Client: The target, an antitoxin from Sphingomonas, has a lone tyrosine on a helix rich in glutamates, and my antibody Fv sits against it.

Target: MQSISISEARANMKALVDRVVADKAPVAITRQKGEGAVLISESEWASIEETLYLLQSPANARELLASIAELDAGKGSERDLIEP

Starting Fv: VH: EVQLQESGPSLVKPSQTLSLTCSVTGDVYRVGGWSWIRKFPGNKLEYMGYILYQGITGYHPSLKSRISITRDTSKNQYYLQLNSVTTEDTATYYCASLRGDVWGAGTTVTVSS VL: DIVLTQSPATLSVTPGDSVSLSCRASQSVSNFLHWYQQKSHESPRLLIKYASTRESGIPSRFSGSGSGTDFTLSINSVETEDFGMYFCQQNYQFPWTFGGGTKLEIK

Predicted structure:
Amino acid sequence: MQSISISEARANMKALVDRVVADKAPVAITRQKGEGAVLISESEWASIEETLYLLQSPANARELLASIAELDAGKGSERDLIEP
Amino acid sequence: EVQLQESGPSLVKPSQTLSLTCSVTGDVYRVGGWSWIRKFPGNKLEYMGYILYQGITGYHPSLKSRISITRDTSKNQYYLQLNSVTTEDTATYYCASLRGDVWGAGTTVTVSS
Amino acid sequence: DIVLTQSPATLSVTPGDSVSLSCRASQSVSNFLHWYQQKSHESPRLLIKYASTRESGIPSRFSGSGSGTDFTLSINSVETEDFGMYFCQQNYQFPWTFGGGTKLEIK
């Protein structure tokens, strides 16, 4: 996970939000003292919440892990495919 | 608040592909997963499959060989394709949020010559 | 697949009656059992999630109970707007399944 200081985040907040949304990758905001924070797009957070929702059931968790394995196995060939 | 609306043809011929679109409006960034569900004549409901925002899908095993659920996040649209349809695929098709708290109005599809 | 069996298939009542609708699962679904209402010409509406938690905006006359394989939806003092179809749904194990429904109709 990339990180930036809170001072840099404050100075560049709009560009930082635009980057996080565009890249679909969270950014850690660090402080000189104390716990930092993570900036994440609304859509990525919603997806994490739905994944956790499925994982509450052990049976759903097994099916979800199998689906992830199939997607990861397909990533080497996905460059030419429409995503499901 | 989030709204869902299905669109697509109301009549499809046997052996063709059924293609439906779910359009999402309102707070579109708060929904992380979507479902396709159909209701047959006689009020039987079938959960066809789902897609998560990250592209992970789950398909009903009886449909796995002919179903595809995809998304275009830039348009906030989610798609159902069902290949090689028969009259047994005649149903009302719904898109819904993964948790089932928001549903589209449904679109009735008849498969007939 | 987990089969959900709803009973009775049809329940005829007068407004003001209190009723219970049954859903039995062919194997345990823990509390991953949800209840939907569907009126004529409408989409399903989520009533109860996780066996007993009322969805926001659902009247308090609706309640759910049970876990594992035996579940009940209760409607205390049925109102005229409550007539329609009621479905249970499990999302414990994929494929996720619905019950066959109970029709609540006016006597």
């Amino acid at each position: 996970m990339q990180s930036i200081s809170i001072s840099e985040a404050r100075a560049n907040m709009k560009a930082l939000v635009d980057r996080v949304v565009a890249d679909k990758a969270p950014v850690a905001i660090t402080r000189q003292k104390g716990e930092g924070a993570v900036l994440i797009s609304e859509s990525e957070w919603a997806s994490i919440e739905e994944t956790l929702y499925l994982l509450q059931s052990p049976a759903n968790a097994r099916e979800l892990l199998a689906s992830i394995a199939e997607l990861d196995a397909g990533k080497g060939s996905e460059r030419d495919l429409i995503e499901p | 608040e989030v709204q869902l609306q299905e669109s697509g043809p109301s009549l499809v011929k046997p052996s063709q592909t059924l293609s439906l679109t779910c359009s999402v409006t309102g707070d579109v960034y708060r929904v992380g997963g979507w479902s396709w569900i159909r209701k047959f004549p006689g009020n039987k409901l079938e959960y066809m499959g789902y897609i998560l925002y990250q592209g992970i899908t789950g398909y009903h095993p009886s449909l796995k060989s002919r179903i595809s659920i995809t998304r275009d996040t830039s348009k906030n649209q989610y798609y159902l394709q069902l290949n090689s349809v028969t009259t047994e695929d005649t149903a009302t098709y719904y898109c819904a949020s993964l948790r089932g708290d928001v549903w589209g109005a449904g679109t009735t599809v008849t498969v007939s010559s | 697949d987990i089969v959900l069996t709803q009973s009775p298939a049809t329940l005829s009542v007068t407004p003001g009656d209190s009723v219970s609708l049954s859903c039995r699962a062919s194997q345990s679904v823990s509390n991953f059992l949800h209840w939907y209402q569907q009126k004529s010409h409408e989409s399903p509406r989520l009533l109860i999630k996780y066996a007993s938690t009322r969805e926001s905006g659902i009247p308090s006359r609706f309640s759910g109970s049970g876990s594992g394989t035996d579940f009940t939806l209760s409607i205390n003092s049925v109102e005229t707007e409550d007539f329609g179809m009621y479905f249970c749904q499990q999302n414990y194990q994929f494929p996720w399944t619905f019950g066959g429904g109970t029709k609540l109709e006016i006597k």

Consultant: All structures and changes in binding here are computed, not measured. Numbering is sequential along each chain. Binder residues carry VH or VL; the rest are the target's. Each trial is compared with the parent, the best design so far.

Client: What does VH Y53->V / VL F32->I / VL F94->Y do?

Consultant: VH Y53 rests on S43 and S47, VL F32 on Q56 and S57, and VL F94 grazes N60 and E63. The prediction is essentially unchanged. Valine keeps only S47, while both VL replacements preserve their contacts, so those rings seem dispensable.

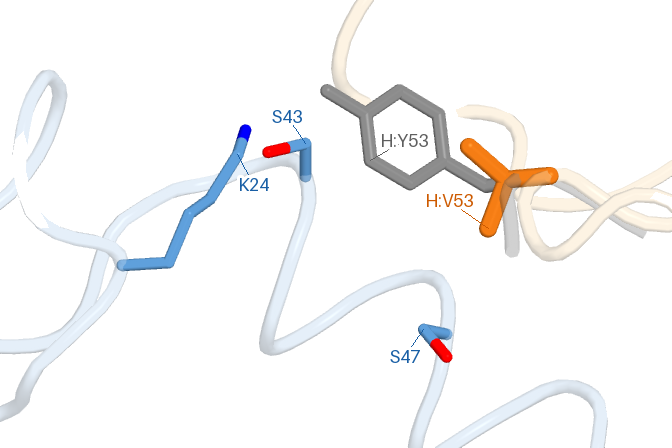
VH Y53->V beside S43 and S47, with the old side chain gray, the new one orange and target residues blue. Dashes in these pictures mark polar contacts in a single prediction; the discussion ignores those that don't recur across predictions.

Client: And VH Y53->I / VL V29->I?

Consultant: VH Y53 again starts on S43 and S47; VL V29 has no steady contact. The pair is predicted to strengthen binding and becomes the parent. The pose shifts, VH I53 lies against A46, S47 and E50, and its backbone and that of VH G33 hydrogen-bond to E50. Isoleucine may fit this helix face better, though VL I29 could contribute indirectly.

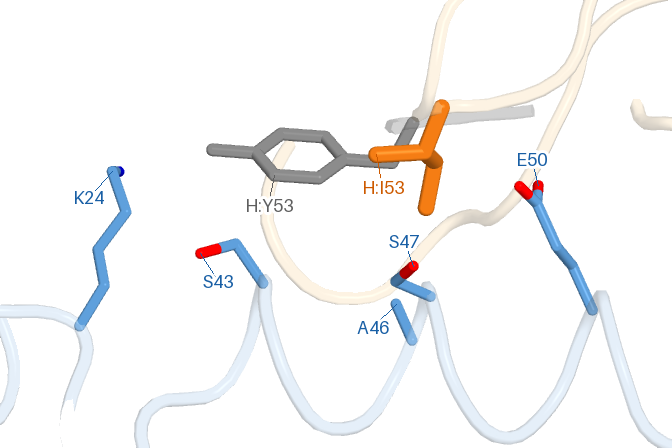
VH Y53->I beside A46, S47 and E50.

Client: VH Q54->D / VL W96->F?

Consultant: VH Q54 hydrogen-bonds to S47; VL W96 touches L54 and hydrogen-bonds to N60. The predicted effect is negative. Both bonds vanish as the pose moves. Phenylalanine lacks tryptophan's donor NH, and aspartate may be too short, or unwelcome near an acidic helix.

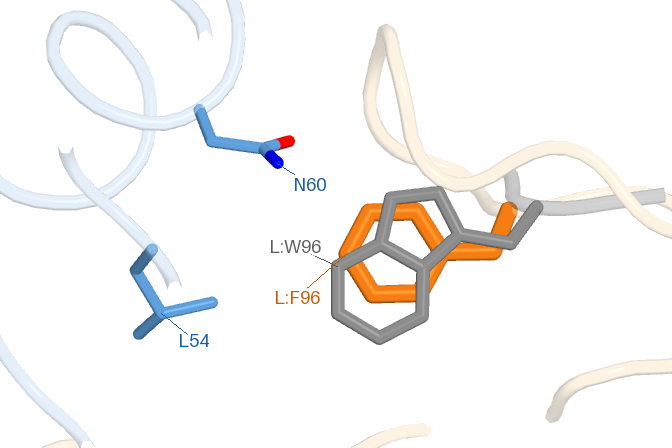
VL W96->F with L54 and N60.

Client: What about VH G33->N / VL Y92->K?

Consultant: Their backbones hydrogen-bond to E50 and S57, respectively. This is expected to hurt badly. No reliable pose emerges, so contacts cannot explain why.

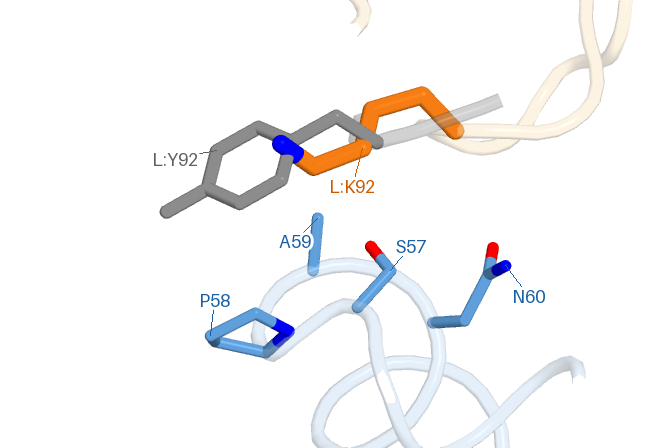
VL Y92->K near S57, P58, A59 and N60.

Client: VH Y29->T / VH G32->F?

Consultant: In CDR-H1, VH Y29 leans on E42, and VH G32 brushes A46 and E50. The variant comes out behind in the prediction. Phenylalanine reaches A46, E49, E50 and Y53, but VH R30 loses its salt bridge to E42. The added bulk may displace the loop.

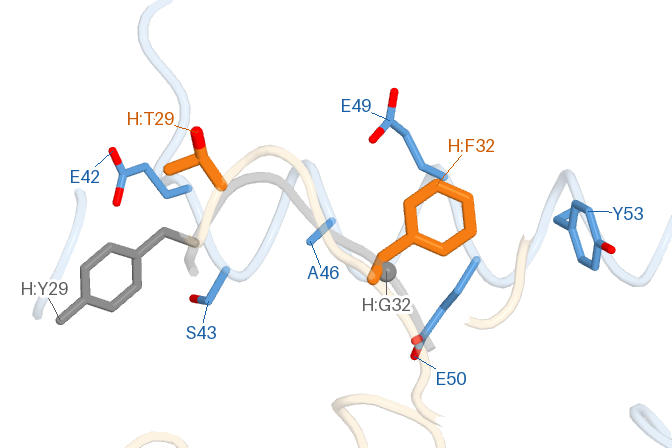
VH G32->F / VH Y29->T near E42, A46, E49, E50 and Y53.

Client: How does VH I53->A / VH T57->V fare?

Consultant: VH I53 covers A46, S47 and E50, while VH T57 has no lasting contact in this parent. The swaps are predicted to weaken binding. Alanine only skims S47, suggesting it is too small to span the helix face.

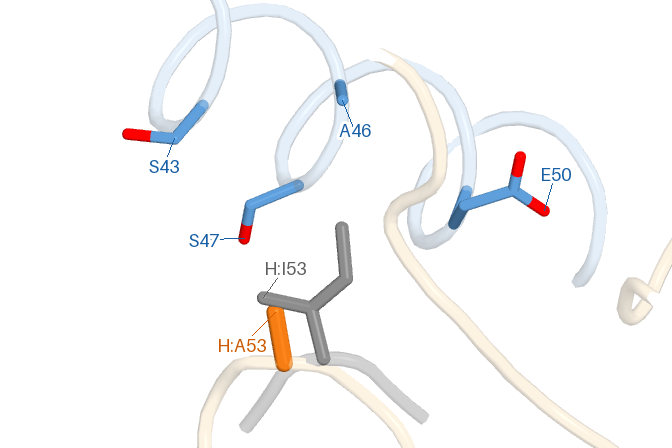
VH I53->A facing A46, S47 and E50.

Client: VH R99->F / VL Y50->D?

Consultant: VH R99 touches Y53 and hydrogen-bonds to the E49 backbone; VL Y50 hydrogen-bonds to Q56. The predicted effect is neutral. In a shifted pose, phenylalanine meets E50, Y53 and L54, and aspartate hydrogen-bonds to Y53, perhaps offsetting the losses.

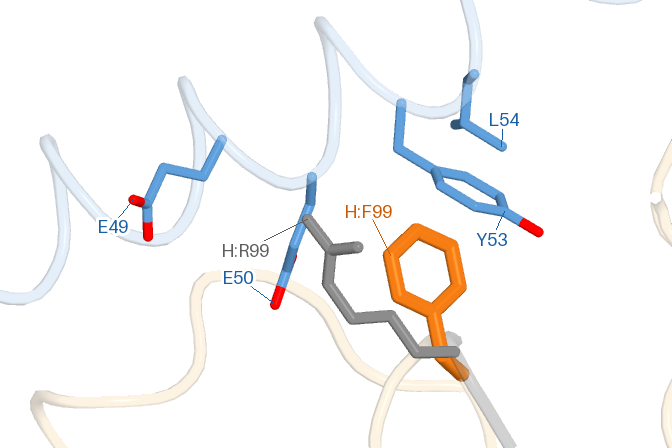
VH R99->F among E49, E50, Y53 and L54.

Client: VH L52->S / VH G55->T?

Consultant: In CDR-H2, VH L52 sits on E50 and L54, and VH G55 makes no regular contact. The prediction stays about level. Serine hardly reaches either residue, but VH Y50 and VH L98 take up L54, which may compensate.

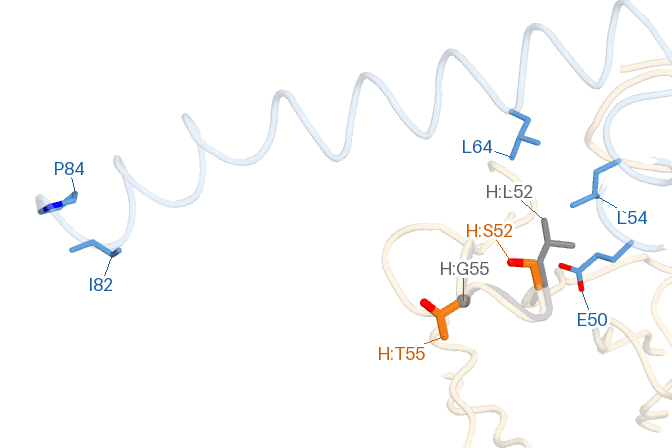
VH L52->S / VH G55->T near E50, L54 and L64.

Client: And VL F32->L / VL F94->L?

Consultant: VL F32 contacts Q56 and S57; VL F94, in CDR-L3, just brushes N60. This comes out ahead in the prediction and is the new parent. VL L32 keeps both contacts, VL L94 gains E63, and VH picks up packing on L54 and L64. Smaller nonpolar side chains may let the Fv settle closer.

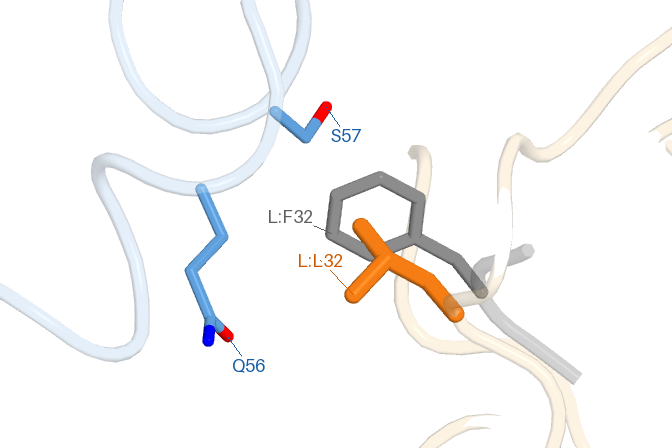
VL F32->L against Q56 and S57.

Client: VH Y59->R / VH R99->I?

Consultant: VH Y59 has no steady partner; VH R99 touches E49 and Y53, bonding to the E49 backbone. Predicted binding hardly changes. The pose moves, the new arginine grazes E70, and isoleucine covers E49, E50 and Y53. Packing can apparently stand in for charge at VH 99.

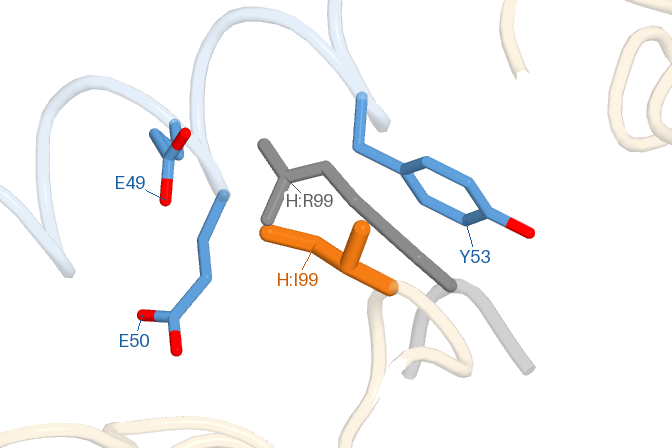
VH R99->I beside E49, E50 and Y53.

Client: What of VH Q54->Y / VH G55->I?

Consultant: VH Q54 hydrogen-bonds to S47 and T51, while VH G55 remains free. The predicted effect is negative. Tyrosine touches S47 and isoleucine L71, but VH G33 and VH I53 lose their backbone bonds to E50, a plausible cost of reshaping the loop.

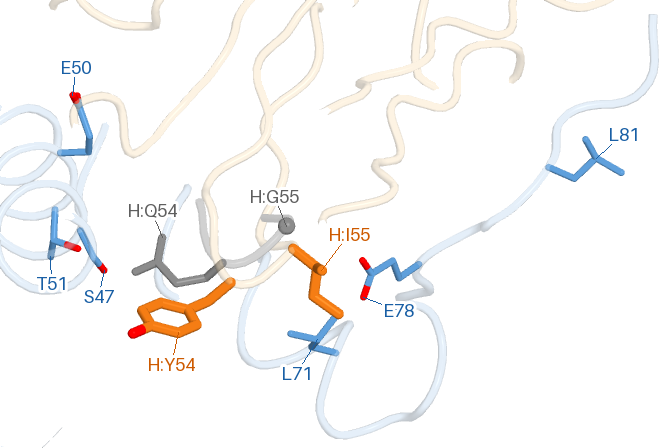
VH Q54->Y / VH G55->I near S47, E50, T51 and L71.

Client: VH Y29->R / VH G33->M?

Consultant: VH Y29 skims E42, S43 and A46, and VH G33 makes its backbone bond to E50. The pair is expected to hurt. Arginine forms a salt bridge with E42, but methionine only packs on E50; the lost bond may outweigh the gain.

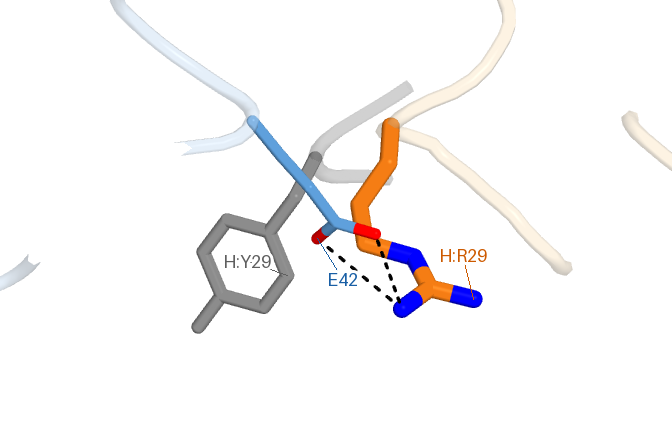
VH Y29->R beside E42.

Client: VH L98->F / VH R99->K?

Consultant: Both CDR-H3 residues touch Y53, with VH L98 also on E50 and VH R99 on E49. The prediction is a tie. Phenylalanine adds L54 and lysine forms a salt bridge with E49, so these positions seem accommodating.

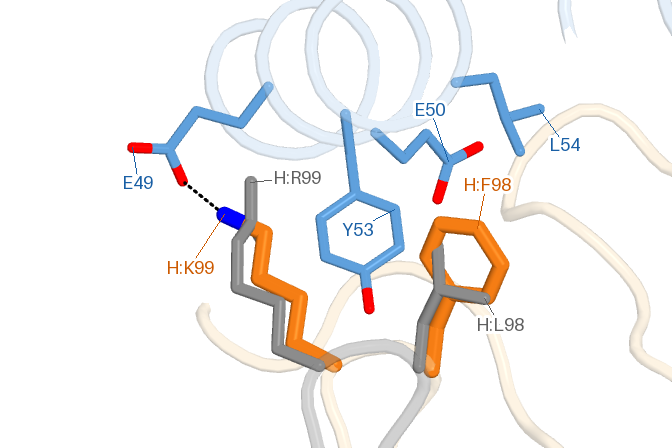
VH R99->K / VH L98->F around E49, E50, Y53 and L54.

Client: VH G33->Y / VH I56->W / VL Y92->F?

Consultant: VH G33 bonds to E50, VH I56 rests on L64 and I68, and VL Y92 lines S57, P58 and A59. Together the swaps are predicted to weaken binding. Tryptophan adds S67 and L71, but phenylalanine keeps only S57 and tyrosine loses the E50 bond. Either loss could be responsible.

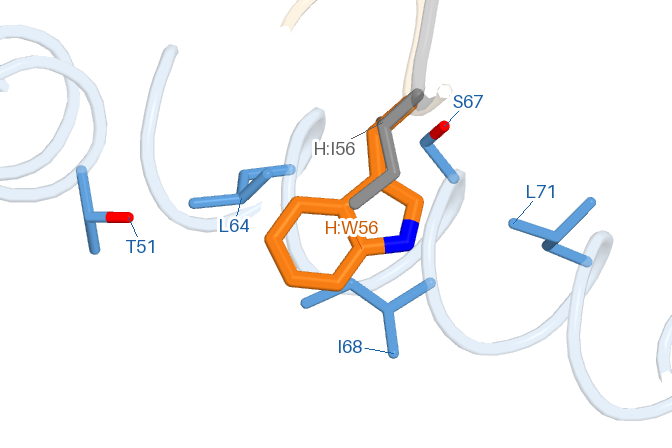
VH I56->W against L64, S67, I68 and L71.

Client: VH R30->H / VH G33->K?

Consultant: VH R30 forms a salt bridge with E42, and VH G33 has its E50 bond. The design comes out far behind in the prediction. Histidine hydrogen-bonds to E42 and lysine pairs with E49, but the E50 bond goes again. Probably VH 33 has little room for a side chain, though it is never swapped alone.

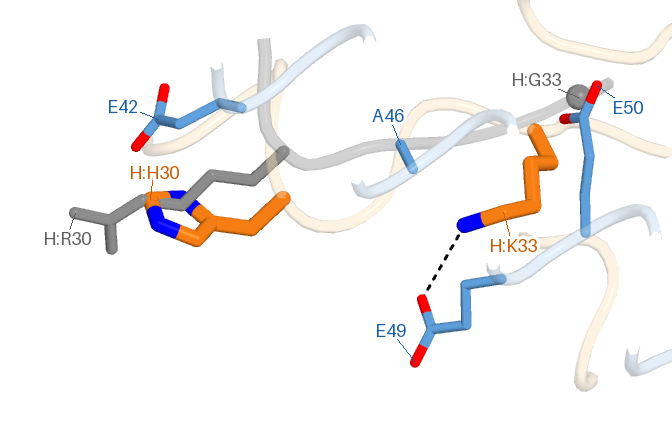
VH G33->K / VH R30->H near E42, A46, E49 and E50.

Client: And VH W34->L / VH Q54->Y / VH L98->Y?

Consultant: VH W34 has no steady contact, VH Q54 bonds to S47 and T51, and VH L98 touches E50 and Y53. The predicted effect is positive, and all three carry forward. VH Y98 keeps those contacts, while VH Y54 spreads over K24, S43, E44 and S47, hydrogen-bonding to E44. Unlike in its earlier trial, it has glycine next door and the E50 bonds survive. That may matter, but no swap can take sole credit.

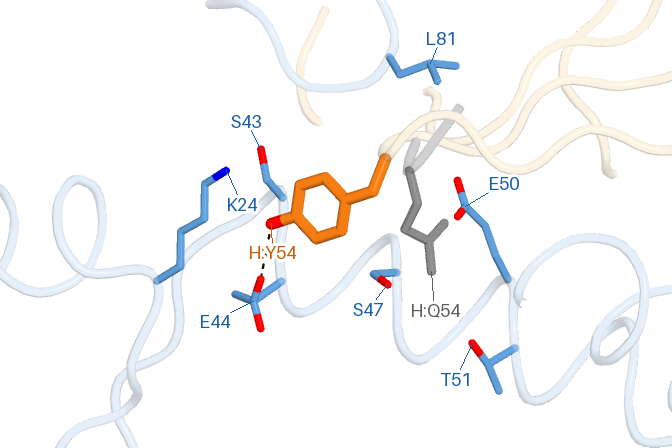
VH Q54->Y among K24, S43, E44 and S47.

Client: Which design is best overall?

Consultant: That one, predicted to bind far better than the start. It carries VH W34->L / VH Y53->I / VH Q54->Y / VH L98->Y / VL V29->I / VL F32->L / VL F94->L.

Final Fv: VH: EVQLQESGPSLVKPSQTLSLTCSVTGDVYRVGGLSWIRKFPGNKLEYMGYILIYGITGYHPSLKSRISITRDTSKNQYYLQLNSVTTEDTATYYCASYRGDVWGAGTTVTVSS VL: DIVLTQSPATLSVTPGDSVSLSCRASQSISNLLHWYQQKSHESPRLLIKYASTRESGIPSRFSGSGSGTDFTLSINSVETEDFGMYFCQQNYQLPWTFGGGTKLEIK

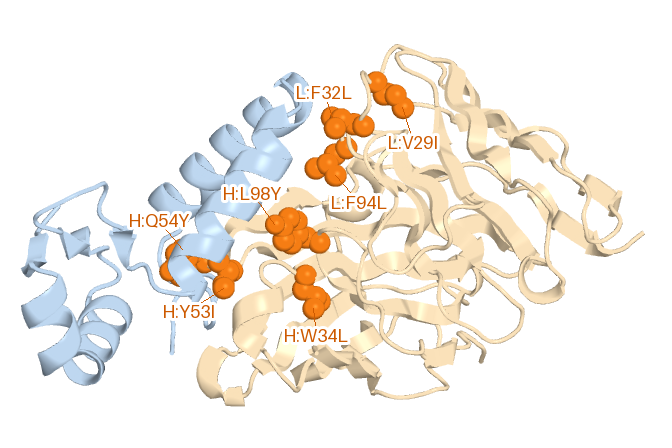
The final complex, target pale blue and binder pale orange, with side chains that differ from the start as orange spheres.

Client: So what does this target want?

Consultant: The predictions favor backbone hydrogen bonds to E50, with glycine at VH 33 and isoleucine at VH 53. Tyrosine at VH 54 can extend the interface to E44. The target's Y53 is enclosed by VH Y98, VH R99, VL N91 and VL W96, the last also donating a hydrogen bond to N60. VL Y92 lines S57 through A59, and leucines suit VL 32 and VL 94. VH 99 accepts basic or nonpolar side chains.

They argue against bulk at VH 32 or VH 33, alanine at VH 53, and giving up the E50 bonds for extra packing or a salt bridge. Since swaps come in groups, each preference remains an inference.